Edits to a nanobody against a YhbY family RNA-binding protein

The nanobody covers a surface built from helices, short strands and adjoining loops on a YhbY family RNA-binding protein from a Gemmatimonadota bacterium. This surface combines several acidic side chains, a small hydrophobic patch and a segment near the N terminus. All structures and binding outcomes here come from computation, not from experiment.

Target sequence: MTASIAELRGKDRRYLRGLGNALRPTVYLGKEGLSAAVIRSLNEAYANSELVKVRCERNSPLDRCEAGEQLAAATESHLVQVLGNTLLLYRPGPDDPQIALPE

Starting nanobody: DVQLVESGGGLVQPGGSLRLSCAASGFTKSIRYMGWFRQAPGKEREFIGSITASSGTAFYAVSEKGRFTISRDNSKNTLYLQMNSLRPEDTAVYYCAAFVTSADSSKHYWGQGTLVTVSS

Folding the sequences together gives this model.
């Protein structure tokens, strides 16, 4: 990996959660659970935004916290929030991050 | 210092097997996940699979699950990738990654990679 996603601090996660409140889900985790297709969908969503909300459908077999952590690992991103049936995930752009994290 | 060191790569004939190891050292906080990735020449890095420390559950992103097995020895803080029935398209640099989360940070660590070449 050439991207230097080194660390996300607690205050960074709080800031990102605030930004996430207005987001609509663009990736869905359904009855197939965690799959290559979901991982691909999340990677594609990152092309349009560094902060992505994932909705877990009622028929998903996975625990939301574990699904969020595994998705973060699989996409080289950070799990920012698990709230209800949604997951908030963050991956900054490799060269020019669009979201400016607090000082 | 925090380090991930992959080993076990090399030249192998098609149909052969290799076992990759990833030794983790210098970590003061619990590693939540460890995983394997690979990058073939001219291609983007590909997620192979991961294993969680808490449940020990392995997840495999590729349809190679019958050929590849991920395991972890927590007593040695070492991650393994067993690769069987190797094919030329498995030629790649294989990377180990570790994911550490604490109350005040979330951090990703990567090894330098180990080269696997499958060729007659």
């Amino acid at each position: 990996m050439t991207a230097s996603i080194a660390e996300l601090r607690g205050k960074d996660r709080r800031y990102l959660r605030g930004l996430g409140n207005a987001l609509r889900p663009t990736v869905y985790l359904g009855k197939e659970g965690l799959s290559a297709a979901v991982i691909r969908s999340l990677n594609e969503a990152y092309a349009n935004s560094e902060l992505v909300k994932v909705r877990c459908e009622r028929n998903s077999p996975l625990d939301r916290c574990e699904a969020g952590e595994q998705l973060a690992a699989a996409t080289e991103s950070h799990l920012v929030q698990v709230l209800g049936n949604t997951l908030l995930l963050y991956r900054p752009g490799p060269d020019d991050p669009q979201i400016a994290l607090p000082e | 210092d925090v380090q991930l060191v992959e080993s076990g790569g090399g030249l192998v004939q098609p149909g052969g097997s290799l076992r990759l190891s990833c030794a983790a050292s210098g970590f003061t906080k619990s590693i939540r996940y460890m995983g394997w990735f690979r990058q073939a020449p001219g291609k983007e890095r590909e997620f192979i699979g991961s294993i969680t420390a808490s449940s020990g559950t392995a997840f495999y992103a590729v349809s190679e699950k019958g050929r590849f097995t991920i395991s972890r020895d927590n007593s040695k803080n070492t991650l393994y990738l067993q690769m069987n029935s190797l094919r030329p398209e498995d030629t790649a640099v294989y990377y180990c990654a570790a994911f550490v989360t604490s109350a005040d940070s979330s951090k990703h660590y990567w090894g330098q990679g180990t080269l696997v070449t499958v060729s007659s």

Residues are numbered sequentially along each chain, not by an antibody scheme, and belong to the nanobody unless identified as the target's. At the start, CDR1 faces target E69 and Q70, CDR2 reaches target E66, L34 and I39, and CDR3 pairs its backbone with target A6 and L8. Framework residues F37, R45 and W110 gather around target E76. Each design is made from, and compared with, the best so far, called the reference.

With T52S in CDR2, predicted binding is improved, and this design becomes the reference. T52 only grazes target E66 and Q70. The serine, smaller by a methyl group, keeps a faint contact with target E66, while S55 loses its hydrogen bond to that residue. These contacts do not explain the gain.

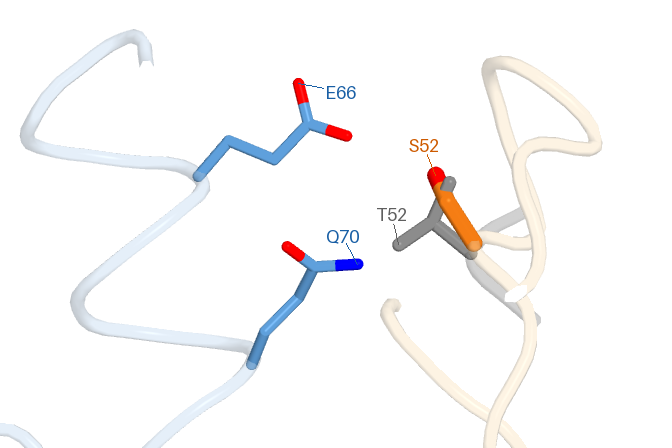
T52S beside target E66 and Q70, with the old side chain in gray, the new one in orange and target residues in blue. Throughout, dashed lines are the polar contacts of just the one model drawn; a bond that most other predictions lack is treated as absent in the text.

The CDR3 edit S106H is predicted to impair binding severely. S106 pairs its backbone with target L8, and both hydrogen-bonds to and rests against target H78. Histidine lies against target H78 and L79 but makes neither bond. The backbone hydrogen bonds from S102, D104 and H108 to target R13, G10 and A6 also disappear, suggesting that the larger ring displaces much of the loop.

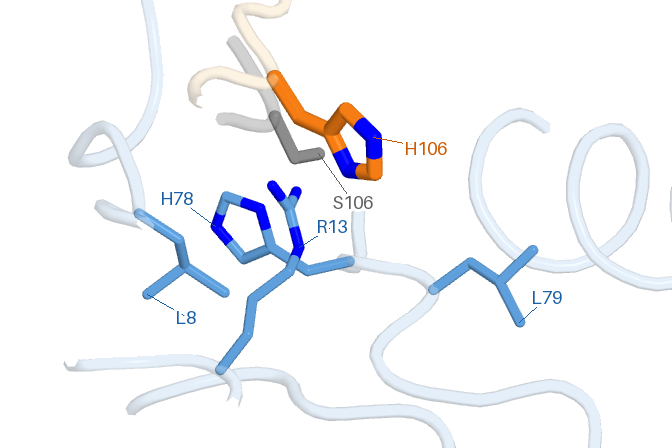
S106H with target L8, R13, H78 and L79.

S106R is expected to reduce affinity greatly. The variant cannot be placed reliably on the target, so there are no new contacts to compare. A long, charged side chain probably does not fit where serine sits against target H78.

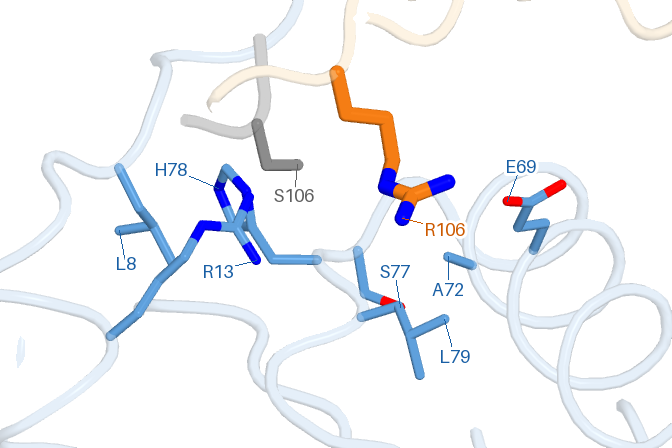
S106R among target residues including L8, R13, H78 and L79.

When CDR2 carries F59D, predicted affinity falls sharply. The F59 ring covers target L34, S35 and I39, whereas the aspartate variant has no dependable bound arrangement. The likely cost is that of removing an aromatic surface and bringing a charge to a largely hydrophobic patch.

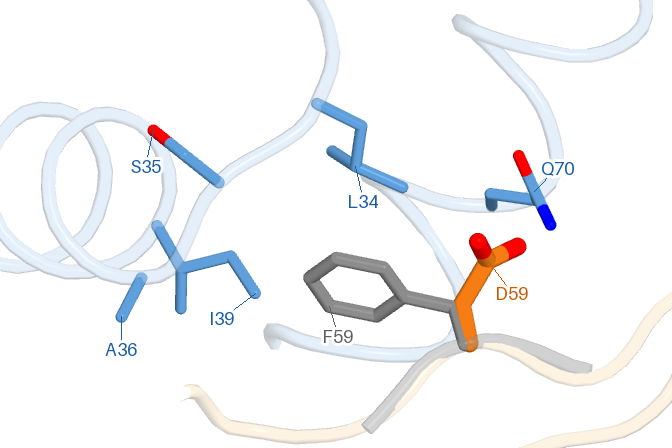
F59D laid onto the reference pose, with target L34, S35, A36, I39 and Q70.

For D104L in CDR3, predicted binding is greatly reduced. Leucine preserves the aspartate's backbone pairing with target G10, but the S102 backbone loses its hydrogen bond to target R13. Aspartate may support the loop's shape or complement the nearby positive charge, although the contacts alone hardly account for so large a drop.

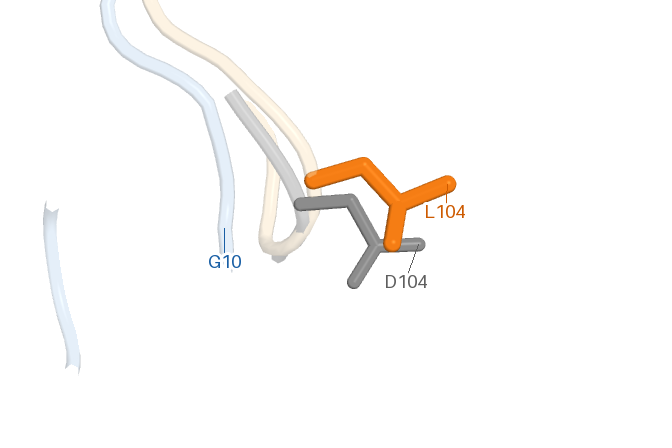
D104L next to target G10.

S106I is predicted to impair binding heavily. No trustworthy complex emerges to show what replaces the serine's bonds to target L8 and H78. Aromatic, charged and branched aliphatic replacements all fare badly, which points to a need for a small side chain, perhaps specifically one with a hydroxyl. The reference still carries only T52S.

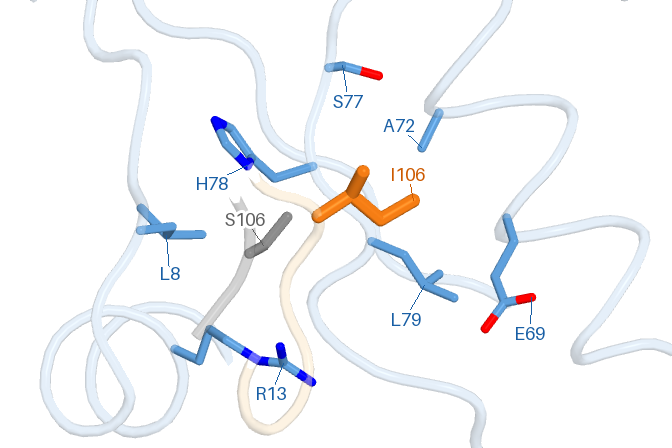
S106I laid onto the reference pose, with target residues including L8, S77, H78 and L79.

Together, F99Y+K107R in CDR3 are expected to enhance affinity, and both are carried forward. F99 contacts target A73, while tyrosine extends this to target E69 and A72 and hydrogen-bonds to the backbone of target L79. Arginine keeps the lysine's contact with target E7 and adds a salt bridge. Nearby, Y33 reaches target A73 and S105 bonds to target E7, though S106 no longer rests against target H78. Both the added hydroxyl and the guanidinium group suit their polar partners, so neither edit can be credited alone.

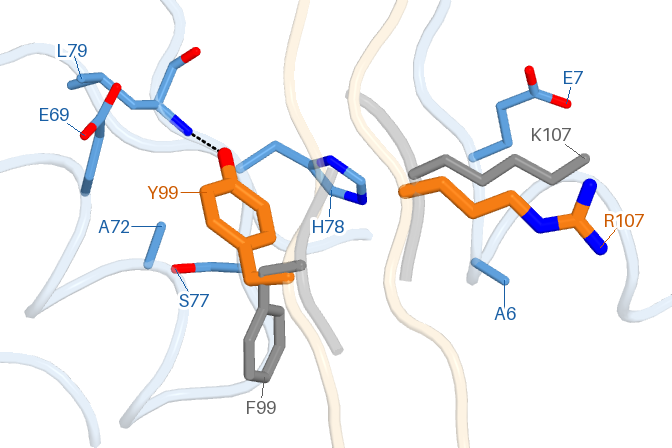
F99Y+K107R with target residues including E7, E69, A72 and L79.

Predicted affinity rises with Y33H in CDR1, which joins the reference. Tyrosine lies across target E69, Q70 and A73 and bonds to the backbone of target E66. Histidine stays against target E69 and Q70 and shifts its hydrogen bond to the former. S52 and S54 gain bonds to target E66, and T101 meets target E69. The shorter side chain may let the surrounding loops settle onto this acidic helix.

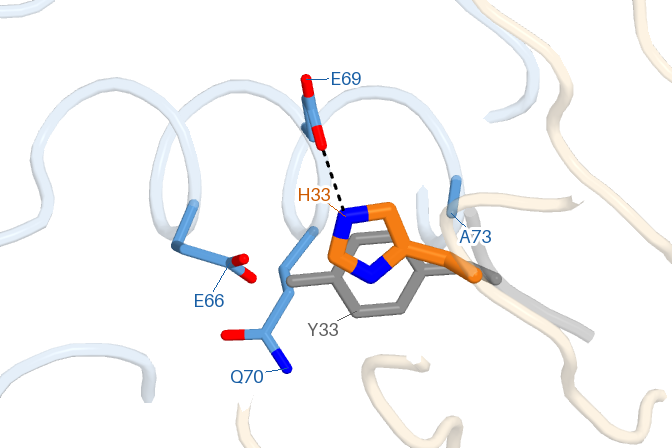
Y33H facing target E66, E69, Q70 and A73.

With S105W in CDR3, predicted binding is essentially unchanged, and serine is retained. Tryptophan still contacts target E7 but gives up the hydrogen bond to it. Its backbone bonds to target R13, and the salt bridge from R107 to target E7, absent from the current reference, reappears. These gains and losses may cancel.

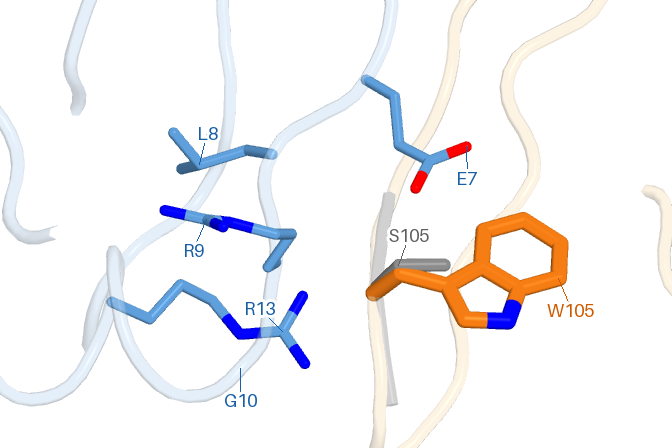
S105W alongside target E7, L8, R9, G10 and R13.

T57S in CDR2 leaves predicted binding about the same and is not adopted. Threonine and serine each merely brush target Q70, so the methyl group appears to matter little.

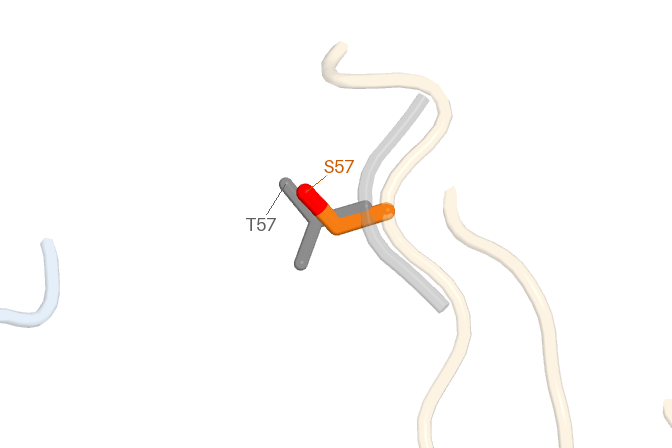
T57S, with no target residue near enough to be drawn.

The pair H33T+S50L is predicted to improve binding and gives the new reference. Threonine keeps the hydrogen bond to target E69 without the ring's packing against target E69 and Q70. In CDR2, S50 has no consistent target contact, whereas leucine reaches target L34 and Q70. R32 gains a salt bridge to target D63 and contact with target E66, to which the A53 backbone now bonds. Leucine plausibly fills a gap beside the hydrophobic patch, but its contribution cannot be separated from the threonine's.

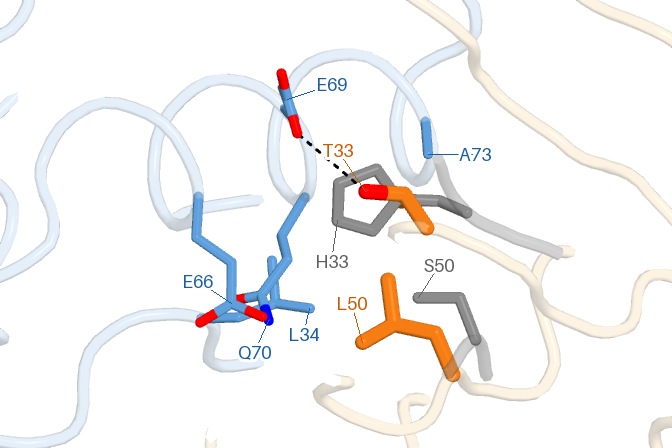
H33T+S50L with target L34, E66, E69, Q70 and A73.

On introducing T33W, predicted affinity falls, so threonine stays. Tryptophan also bonds to target E69 and additionally spreads over target E66, E69 and Q70. However, R32 loses its hold on target D63 and E66, and L50 trades target L34 for target A73. The bulky ring seems to gain its contacts at its neighbors' expense.

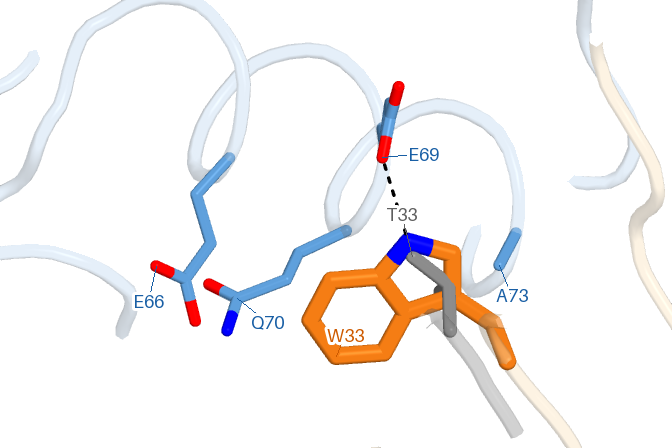
T33W beside target E66, E69, Q70 and A73.

H108L in CDR3 is expected to reduce affinity sharply. H108 pairs its backbone with target A6, rests against target E76 and H78, and hydrogen-bonds to the backbone of target S77. Leucine touches target I5, A73 and E76 but forms neither bond. Further away, R32 exchanges its contacts with target D63 and E66 for packing against target E69, T33 loses its bond to target E69, and S55 gains one to target E66. Hydrophobic contact apparently cannot replace the histidine's polar anchoring.

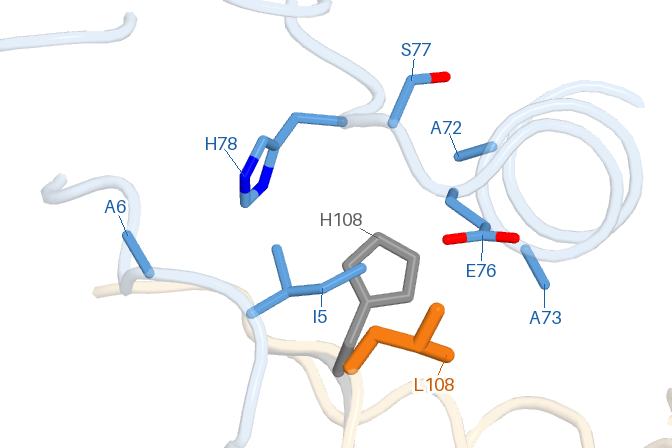
H108L among target residues including I5, A6, E76, S77 and H78.

Predicted binding is effectively unchanged by S105Y, and the reference stands. Tyrosine maintains contact with target E7 without the serine's hydrogen bond. As with tryptophan, the position seems to have room for a ring but to gain nothing from it.

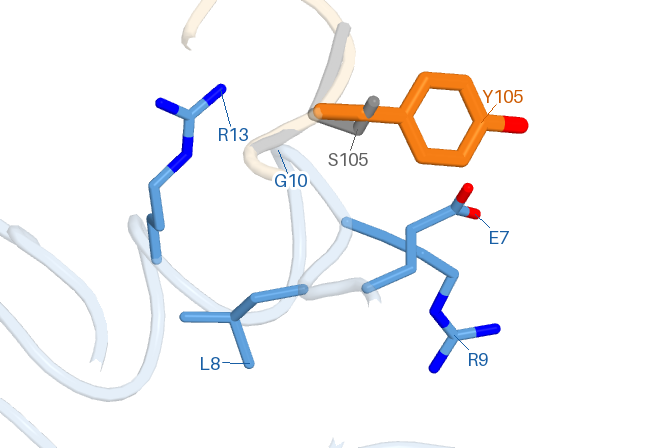
S105Y near target E7, L8, R9, G10 and R13.

In the T33Y+F59Y design, predicted binding is reduced, and neither edit is kept. Y33 covers target E69, Q70 and A73, with a hydrogen bond to target Q70 replacing that to target E69. Y59 retains target L34 but leaves target S35 and I39, instead touching target Q70 and bonding to target E66. R32 loses its contacts with target D63 and E66, as it does with T33W, and F37 parts from target E76. Bulk at position 33, poorer cover of the hydrophobic patch, or both could be responsible.

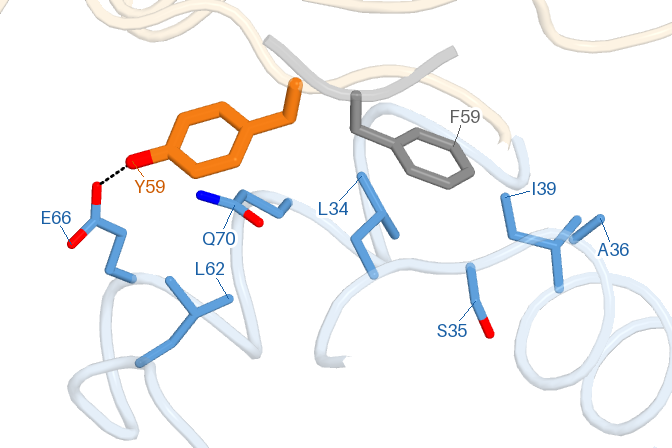
F59Y with target residues including L34, S35, I39, E66 and Q70.

With R32Y+H108I, predicted affinity falls steeply, and the reference is retained. R32 forms salt bridges with target D63 and E69 and lies against target E66, while tyrosine finds no lasting contact. Isoleucine preserves the backbone pairing with target A6 and contact with target H78, but loses target E76 and the bond to target S77. The T33 bond to target E69 and the backbone bonds from A53 and S54 to target E66 also vanish. Both edits remove polar interactions, and their shares of the loss are unresolved.

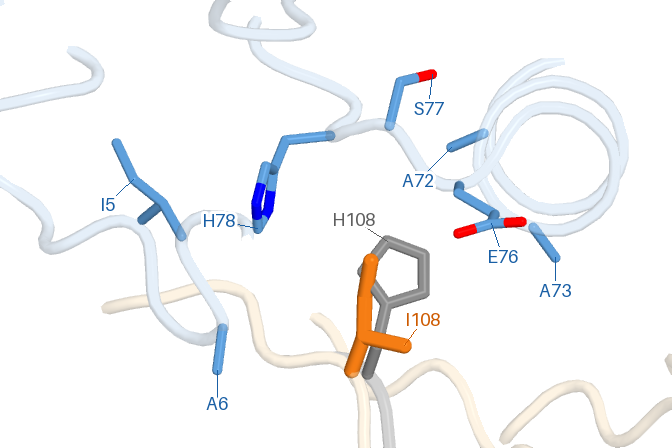
H108I with target residues including A6, E76, S77 and H78.

The best design overall carries Y33T+S50L+T52S+F99Y+K107R relative to the start. Its predicted binding is greatly improved over that of the starting nanobody, and its interface is modelled with confidence.

Final nanobody: DVQLVESGGGLVQPGGSLRLSCAASGFTKSIRTMGWFRQAPGKEREFIGLISASSGTAFYAVSEKGRFTISRDNSKNTLYLQMNSLRPEDTAVYYCAAYVTSADSSRHYWGQGTLVTVSS

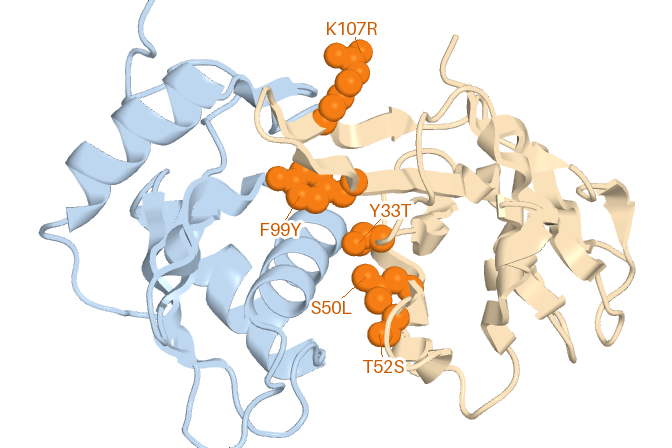
The whole final complex, with the target in pale blue, the nanobody in pale orange and side chains that differ from the start as orange spheres.

The predictions favor a binder whose CDR3 backbone pairs with target A6, L8 and G10, supported by aspartate at 104, a small serine at 106 and a hydrogen-bonding histidine at 108. Tyrosine at 99 and arginine at 107, favored as a pair, add polar links to target L79 and E7. Along the acidic stretch of target D63, E66 and E69, the preference is for arginine at 32 and compact polar residues at 33 and 52. The hydrophobic patch around target L34 and I39 suits F47, L50 and F59, while F37, R45 and W110, which are never edited, surround target E76. Positions 57 and 105 tolerate the replacements tried without benefit. The predictions argue against larger side chains at 106, large aromatic rings at 33, aliphatic replacements at 104 or 108, and a negative charge at 59.